The target is a glutaredoxin family protein from Ignavibacteriota: MENITVYSTTWCGDCRRTKRFLNDRGISFEEIDIDQDPASAQRVIDWSGGRRVIPTIKIDCESKPAAVILHNPPLAALAEVLGL

The starting antibody Fv, numbered sequentially along each chain: VH: QVQLVQSGAEVKKPGASVKVSCKASGYTFTDDPMSWVRQAPGQGIEWMGWIYPKDDKTNYAQKVQGRVTMTTDRSTSTAYMDLRSLRSDDTAVYYCARIKLDDSYDEDDDDGIDVWGQGTTVTVSS VL: DVVMTQSPLSLPVTLGQPASISCRSSQSLDYFSYNNDLNWFQQRPGQSPRRLIYKVSNLASGVPDRFSGSGSGTDFTLKISRVEAEDVGFYYCMQSDNFYATFGGGTKVEIK

Every structure and binding effect described here is predicted by computation, not measured.

Heavy Y52 rests against target T10 and W11, heavy Y105 against target R20, F21, D24 and L75, and light Y31 against target R51. How does binding shift, if at all, with heavy Y52F + heavy Y105D + light Y31F?

Prediction: It shifts downward, and the starting design remains the baseline, the best design so far. The candidate cannot be placed reliably on the target, so contacts offer no explanation.

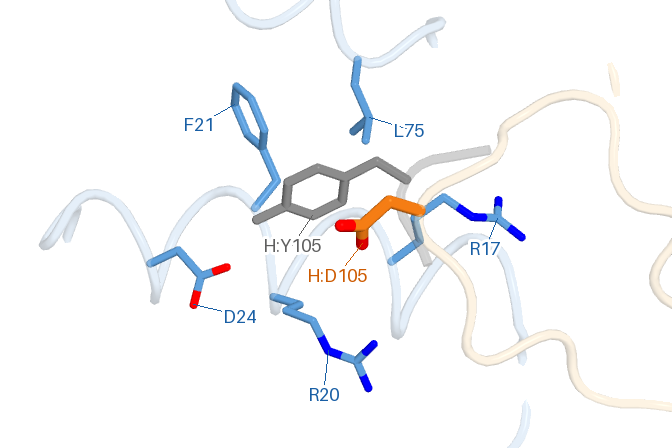
Heavy Y105D near target R20, F21 and D24, with the old side chain gray, the new one orange and target residues blue. Only one of the repeated predictions is pictured each time, with dashes for its possible hydrogen bonds; some don't hold up in repeat predictions, and the text doesn't count them.

Heavy D102 grazes target G13, and light F32 lies against target H71. Might heavy D102P + light F32D be expected to bind more poorly?

Prediction: No; it should bind better, and it becomes the baseline. Heavy P102 fits against target G13 and R17, with a backbone hydrogen bond to target R16, while light D32 makes only faint contact. Proline may steady the loop against this helix, though neither replacement is tested alone.

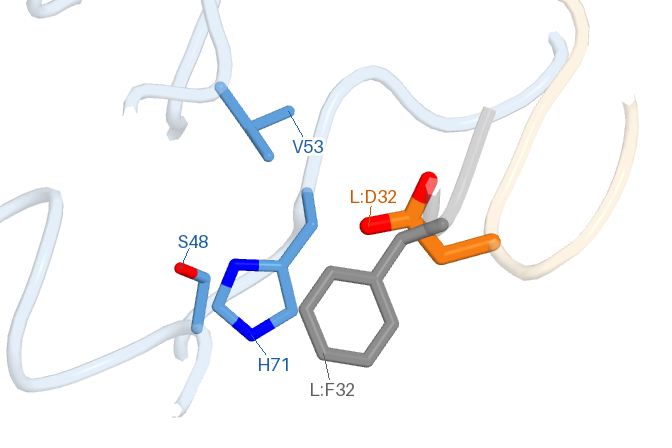
Light F32D beside target S48, V53 and H71.

Heavy Y105 now covers target R17, R20, F21, D24 and L75 and hydrogen-bonds to target R25; light Y31 meets target R51. Can you assess whether heavy Y105R + light Y31F damages binding?

Prediction: It does; modelled binding suffers, and the baseline stays. Light F31 still meets target R51, but heavy R105 finds no lasting partner. The arginine-rich helix probably repels another positive charge.

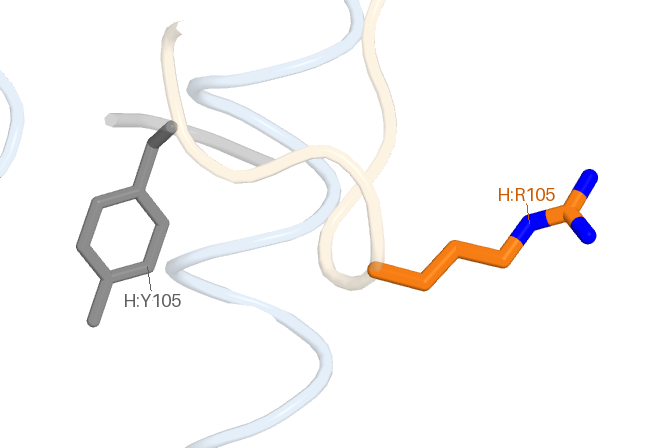
Heavy Y105R, with the old binder laid onto the new pose.

Heavy E107 touches target P74 and hydrogen-bonds to the target L75 backbone. Light S33 brushes target H71 and N72, and light Y100 hydrogen-bonds to target R52. Does heavy E107P + light S33H + light Y100I reduce binding?

Prediction: Yes, it reduces computed binding and is dropped. Light H33 settles against target H71, but heavy P107 and light I100 disengage. Lost hydrogen bonds may contribute, including one from light N98 to the target I54 backbone.

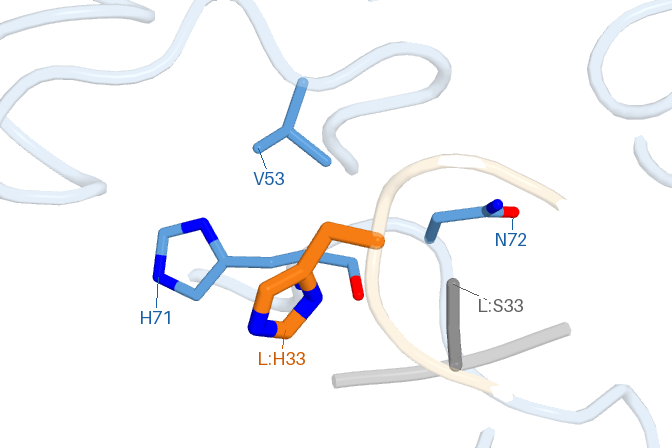
Light S33H near target V53, H71 and N72, with the old binder laid onto the new pose.

Heavy P33 grazes target W11, which heavy K57 touches while forming salt bridges with target D33 and D35. Heavy Y105 covers the patch around target F21. How does binding shift, if at all, with heavy P33L + heavy K57H + heavy Y105D?

Prediction: It shifts upward, and all three replacements enter the baseline. Heavy H57 hydrogen-bonds to target W11, which heavy L33 only brushes. Heavy D105 keeps contact with target R20 and F21 and forms a salt bridge with target R25. That attraction plausibly offsets repulsion from nearby target D24, but the gain belongs to the combination.

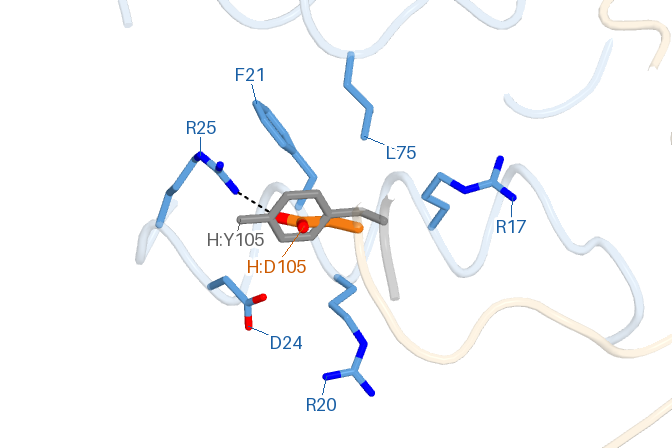
Heavy Y105D among target R20, F21, D24 and R25.

Heavy D55 hydrogen-bonds to target T10, heavy D105 pairs with target R25, and light D32 skims target H71. Might heavy D55G + heavy D105Y + light D32Q bind more poorly?

Prediction: Yes, poorer binding is expected, so the baseline stands. Heavy Y105 regains its broad contact but has no charge, heavy G55 loses target T10, and light Q32 remains peripheral. Removing three acids may be costly against such a basic surface.

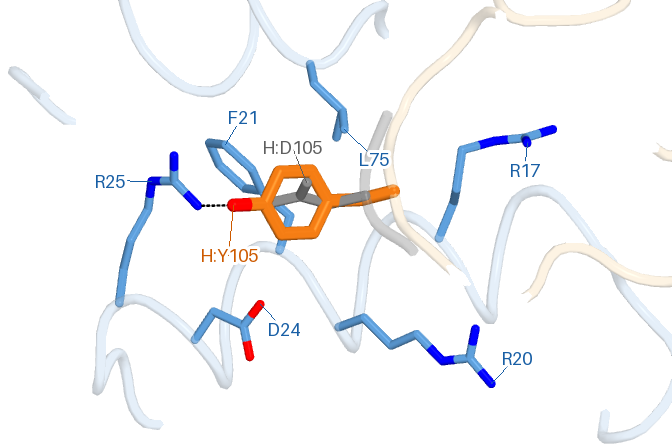
Heavy D105Y among target R20, F21, R25 and L75.

Heavy L33 brushes target W11, while heavy E107 contacts target R17, P74 and L75. Does heavy L33I + heavy E107W damage binding?

Prediction: It does; computed binding suffers greatly, and neither replacement is kept. Heavy I33 sits against target W11, but heavy W107 moves to target D14, the binder shifts, and heavy D105 leaves target R20 and F21. The bulky indole may not fit where glutamate does.

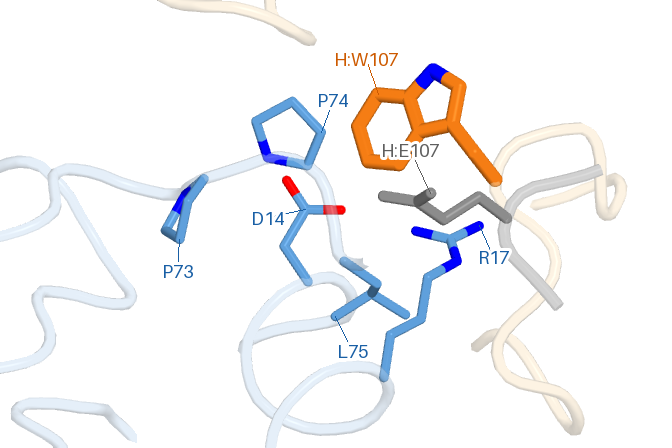
Heavy E107W near target D14, R17, P74 and L75.

The backbone of heavy D31 hydrogen-bonds to target R16, and heavy L33 lies at the edge of target W11. Does heavy D31T + heavy L33Y reduce binding?

Prediction: Yes, it reduces modelled binding sharply, leaving the baseline unchanged. No dependable complex emerges, so crowding of target W11 by the tyrosine is only a guess.

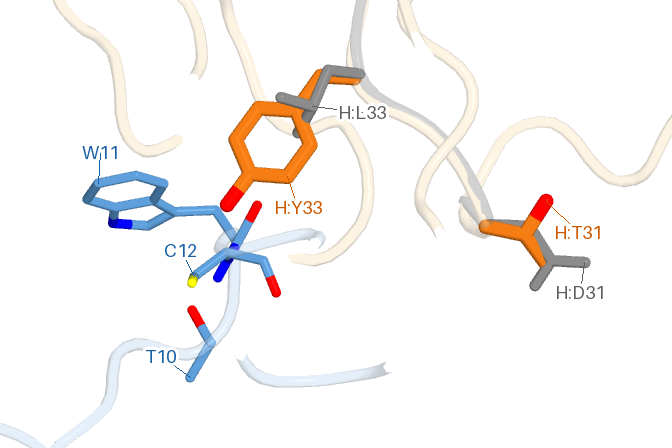
Heavy D31T + heavy L33Y laid onto the earlier design's pose, near target T10, W11 and C12.

Heavy E107 bonds to the target L75 backbone, light N35 hydrogen-bonds to target D14, and light K55 sits near the similarly charged target R17. How does binding shift, if at all, with heavy E107F + light N35T + light K55D?

Prediction: It shifts far downward, and the candidate is discarded. Heavy F107 and light D55 hold no stable contact, and light T35 loses the hydrogen bond. Heavy D105 again leaves target R20 and F21, suggesting that an aromatic ring at heavy 107 disturbs the loop.

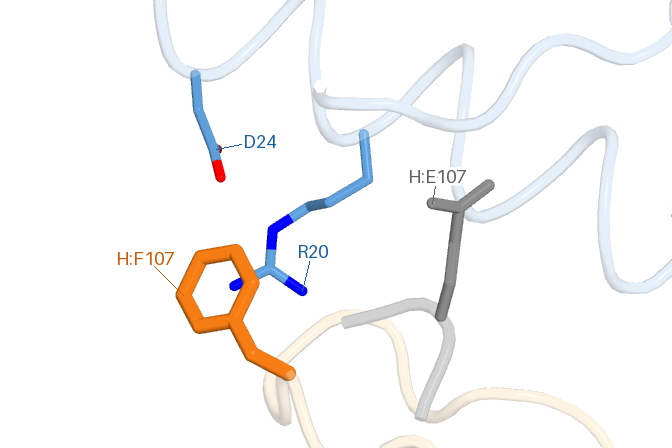
Heavy E107F near target R20 and D24, with the old binder laid onto the new pose.

Heavy D55 bonds to target T10, and light Y34 leans on target R51. Might heavy D55F + light Y34M be expected to bind more poorly?

Prediction: Yes, poorer binding is expected, and the baseline stays. The binder docks differently, with heavy F55 against target D35 and Q36 and light M34 at target G13 and D14. Losing the polar link to target T10 may encourage this rearrangement.

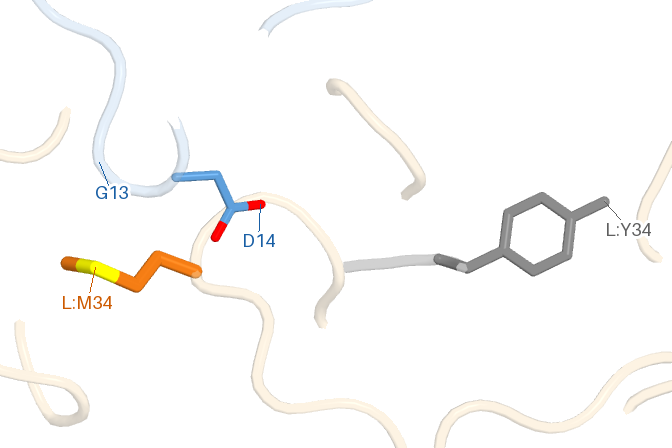
Light Y34M near target G13 and D14, with the old binder laid onto the new pose.

Heavy D55 engages target T10, heavy P102 fits against target G13 and R17, and light Y34 meets target R51. Can you assess whether heavy D55L + heavy P102I + light Y34W damages binding?

Prediction: It does; modelled binding suffers severely, and nothing carries forward. Without a trustworthy placement, the loss cannot be traced to any one of these hydrophobic replacements.

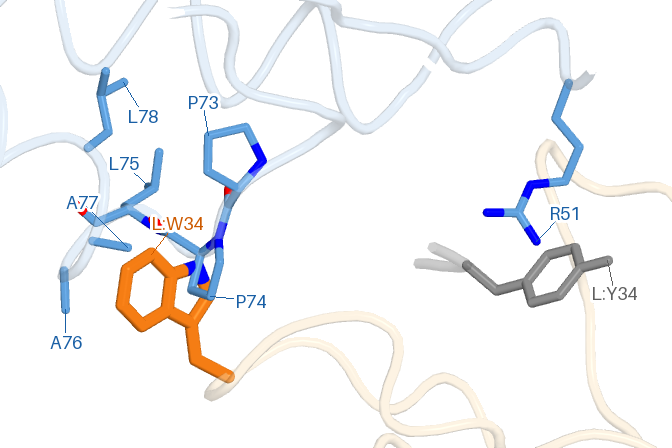
Light Y34W laid onto the earlier design's pose, near target R51, P73 and P74.

Heavy P102 adjoins target G13 and R17, heavy D105 pairs with target R25, and light S33 skims target R51 and V53. Does heavy P102R + heavy D105N + light S33Y reduce binding?

Prediction: Yes, computed binding falls, so the baseline stands. Heavy R102 gains a salt bridge with target D14 but sits close to target R17, which loses its bridge to heavy D111. Heavy N105 touches target L75, and light Y33 target P74. The more positive heavy loop probably suits this basic helix less well.

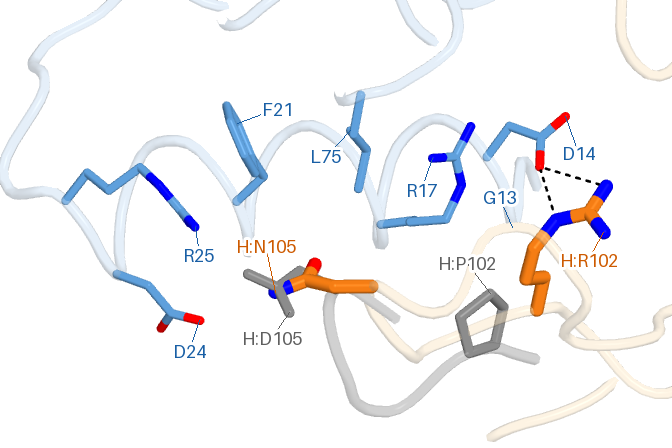
Heavy P102R + heavy D105N near target D14, R17, R25 and L75.

Heavy E107 contacts target R17, P74 and L75, and light F99 nestles among target W11, R52 and I54. How does binding shift, if at all, with heavy E107P + light F99E?

Prediction: It hardly shifts, and the baseline is retained. Heavy P107 merely grazes target R17, while light E99 keeps target W11 and forms a salt bridge with target R52. The new charge pair may compensate for the lost contacts.

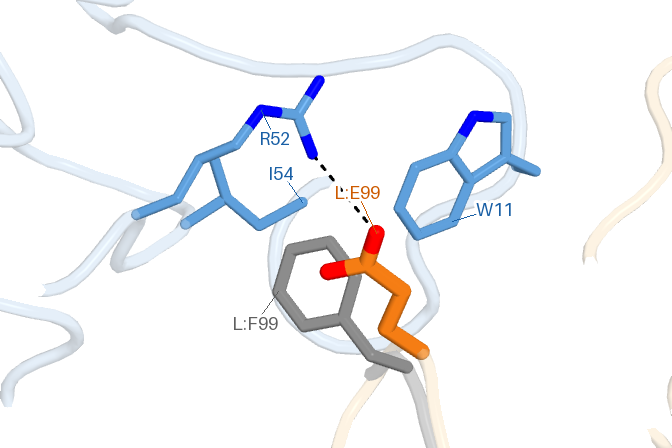
Light F99E beside target W11, R52 and I54.

Heavy K54 has no lasting target contact, and light Y34 leans on target R51. Might heavy K54G + light Y34P bind more poorly?

Prediction: No; it should bind better, and both replacements join the baseline. Heavy G54 also lacks a partner, and light P34 only brushes target D14, R51, V53 and N72. Contacts do not explain the gain; altered loop shapes or one less positive charge might.

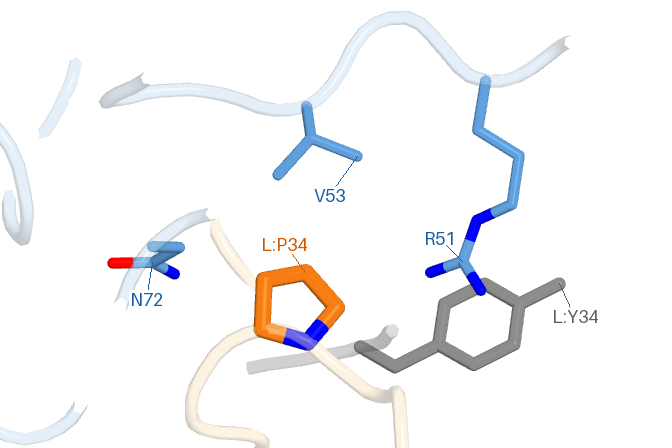
Light Y34P near target R51, V53 and N72.

Heavy D55 hydrogen-bonds to target T10, and light F99 now rests on target W11 and I54. Does heavy D55N + light F99E damage binding?

Prediction: It does; modelled binding suffers, and the pair is dropped. Heavy N55 preserves the hydrogen bond and light E99 pairs with target R52, yet heavy D105 loses target F21 and R25. That distant loss may matter, though its cause is unclear.

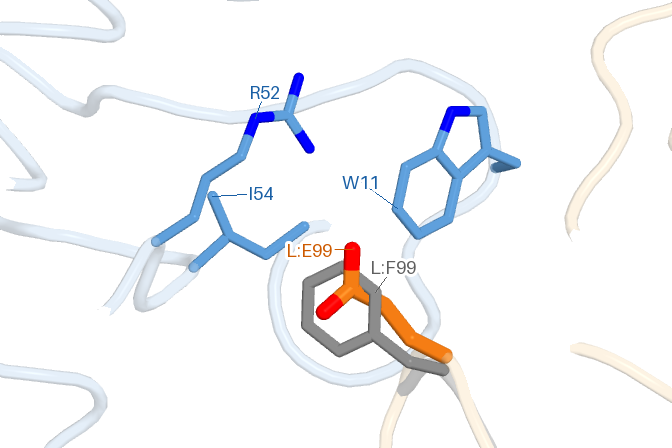
Light F99E with target W11, R52 and I54.

Heavy M34 makes no regular contact with the target, while light F99 touches target W11 and I54. Does heavy M34I + light F99E reduce binding?

Prediction: No, computed binding holds about level, and the baseline stays. Heavy I34 remains unengaged, and light E99 again touches target W11 and pairs with target R52. This glutamate appears tolerated, which points to heavy D55N as the likelier liability in the previous candidate.

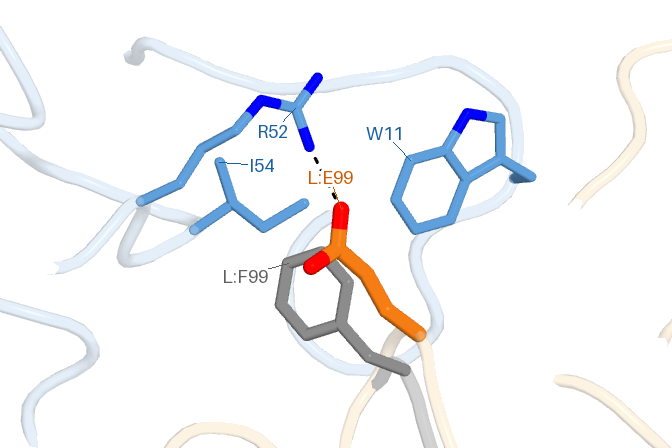
Light F99E among target W11, R52 and I54.

Heavy D31 bonds through its backbone to target R16, which heavy L101 also touches, and heavy D55 bonds to target T10. How does binding shift, if at all, with heavy D31Y + heavy D55Y + heavy L101N?

Prediction: It shifts steeply downward, and the candidate is set aside. Its position is too uncertain to read contacts from, although trading two acids for bulky rings may contribute.

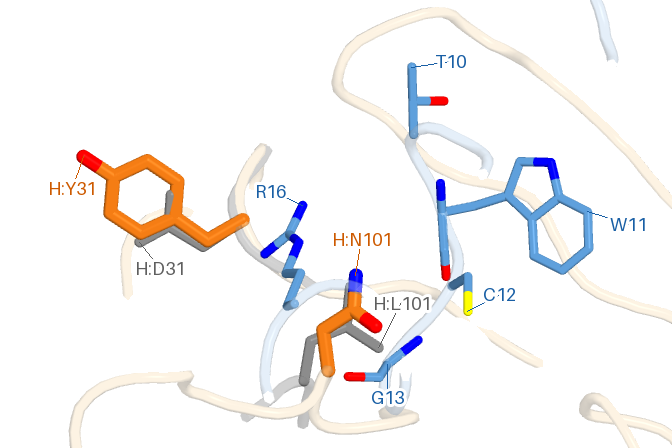
Heavy D31Y + heavy L101N laid onto the earlier design's pose, near target W11 and R16.

Heavy P102 fits against target G13 and R17, while heavy D105 touches target F21 and pairs with target R25. Might heavy P102Q + heavy D105L bind more poorly?

Prediction: Yes, poorer binding is expected, and the baseline remains. Heavy Q102 only skims the proline's partners. Heavy L105 lies against target R20, F21 and L75, but the salt bridge is gone, as is that between heavy D111 and target R17. Hydrophobic contact apparently cannot make up for these losses.

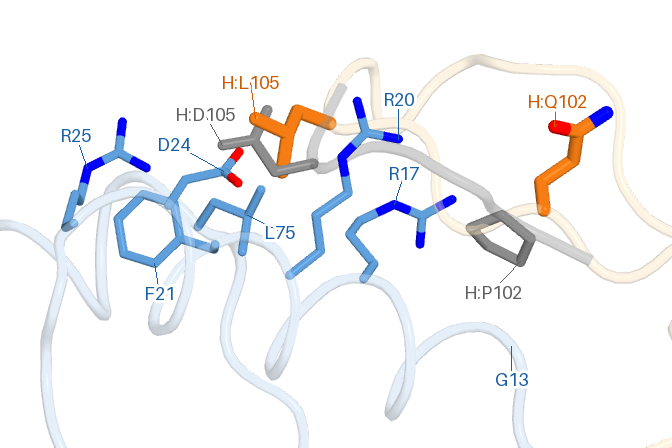
Heavy P102Q + heavy D105L near target G13, R17, F21 and R25.

The best design carries heavy P33L + K54G + K57H + D102P + Y105D and light F32D + Y34P. It has a confidently modelled interface and is predicted to bind far better than the start.

Its sequence: VH: QVQLVQSGAEVKKPGASVKVSCKASGYTFTDDLMSWVRQAPGQGIEWMGWIYPGDDHTNYAQKVQGRVTMTTDRSTSTAYMDLRSLRSDDTAVYYCARIKLPDSDDEDDDDGIDVWGQGTTVTVSS VL: DVVMTQSPLSLPVTLGQPASISCRSSQSLDYDSPNNDLNWFQQRPGQSPRRLIYKVSNLASGVPDRFSGSGSGTDFTLKISRVEAEDVGFYYCMQSDNFYATFGGGTKVEIK

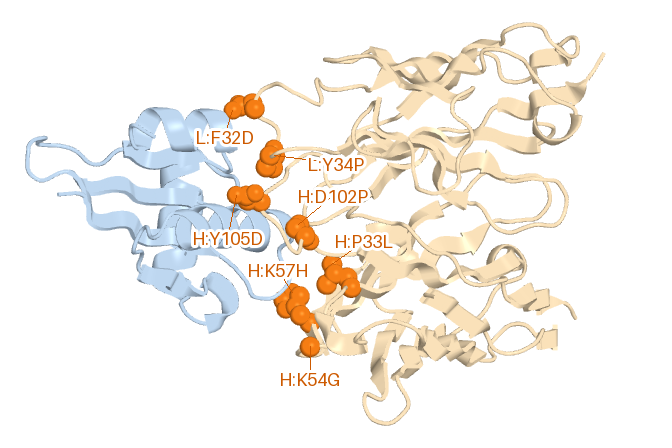
The whole final complex, with the target pale blue, the binder pale orange and side chains that differ from the start as orange spheres.

The predictions favor a binder that surrounds target W11 with aromatic and aliphatic side chains: heavy L33, W50, Y52 and H57, and light F99. Glutamate seems acceptable at light 99, where it reaches target R52. Small polar residues supply nearby hydrogen bonds, from heavy D55 to target T10 and from light N98 to target D14 and the target I54 backbone.

Along the arginine-rich helix, they favor proline at heavy 102 and acids at heavy 105, facing target R25, and at heavy 107 and 111, facing target R17. Glycine at heavy 54 and proline at light 34 are favored together despite little direct contact. Every gain comes from combined replacements, so individual roles remain inferences.

The predictions argue against arginine at heavy 102 or 105, aromatic rings at heavy 107, and giving up heavy D55, even for asparagine. Both candidates that replace heavy D31 also fare far worse. Overall, matching charge and suitable loop shape appear to serve this target better than added hydrophobic bulk.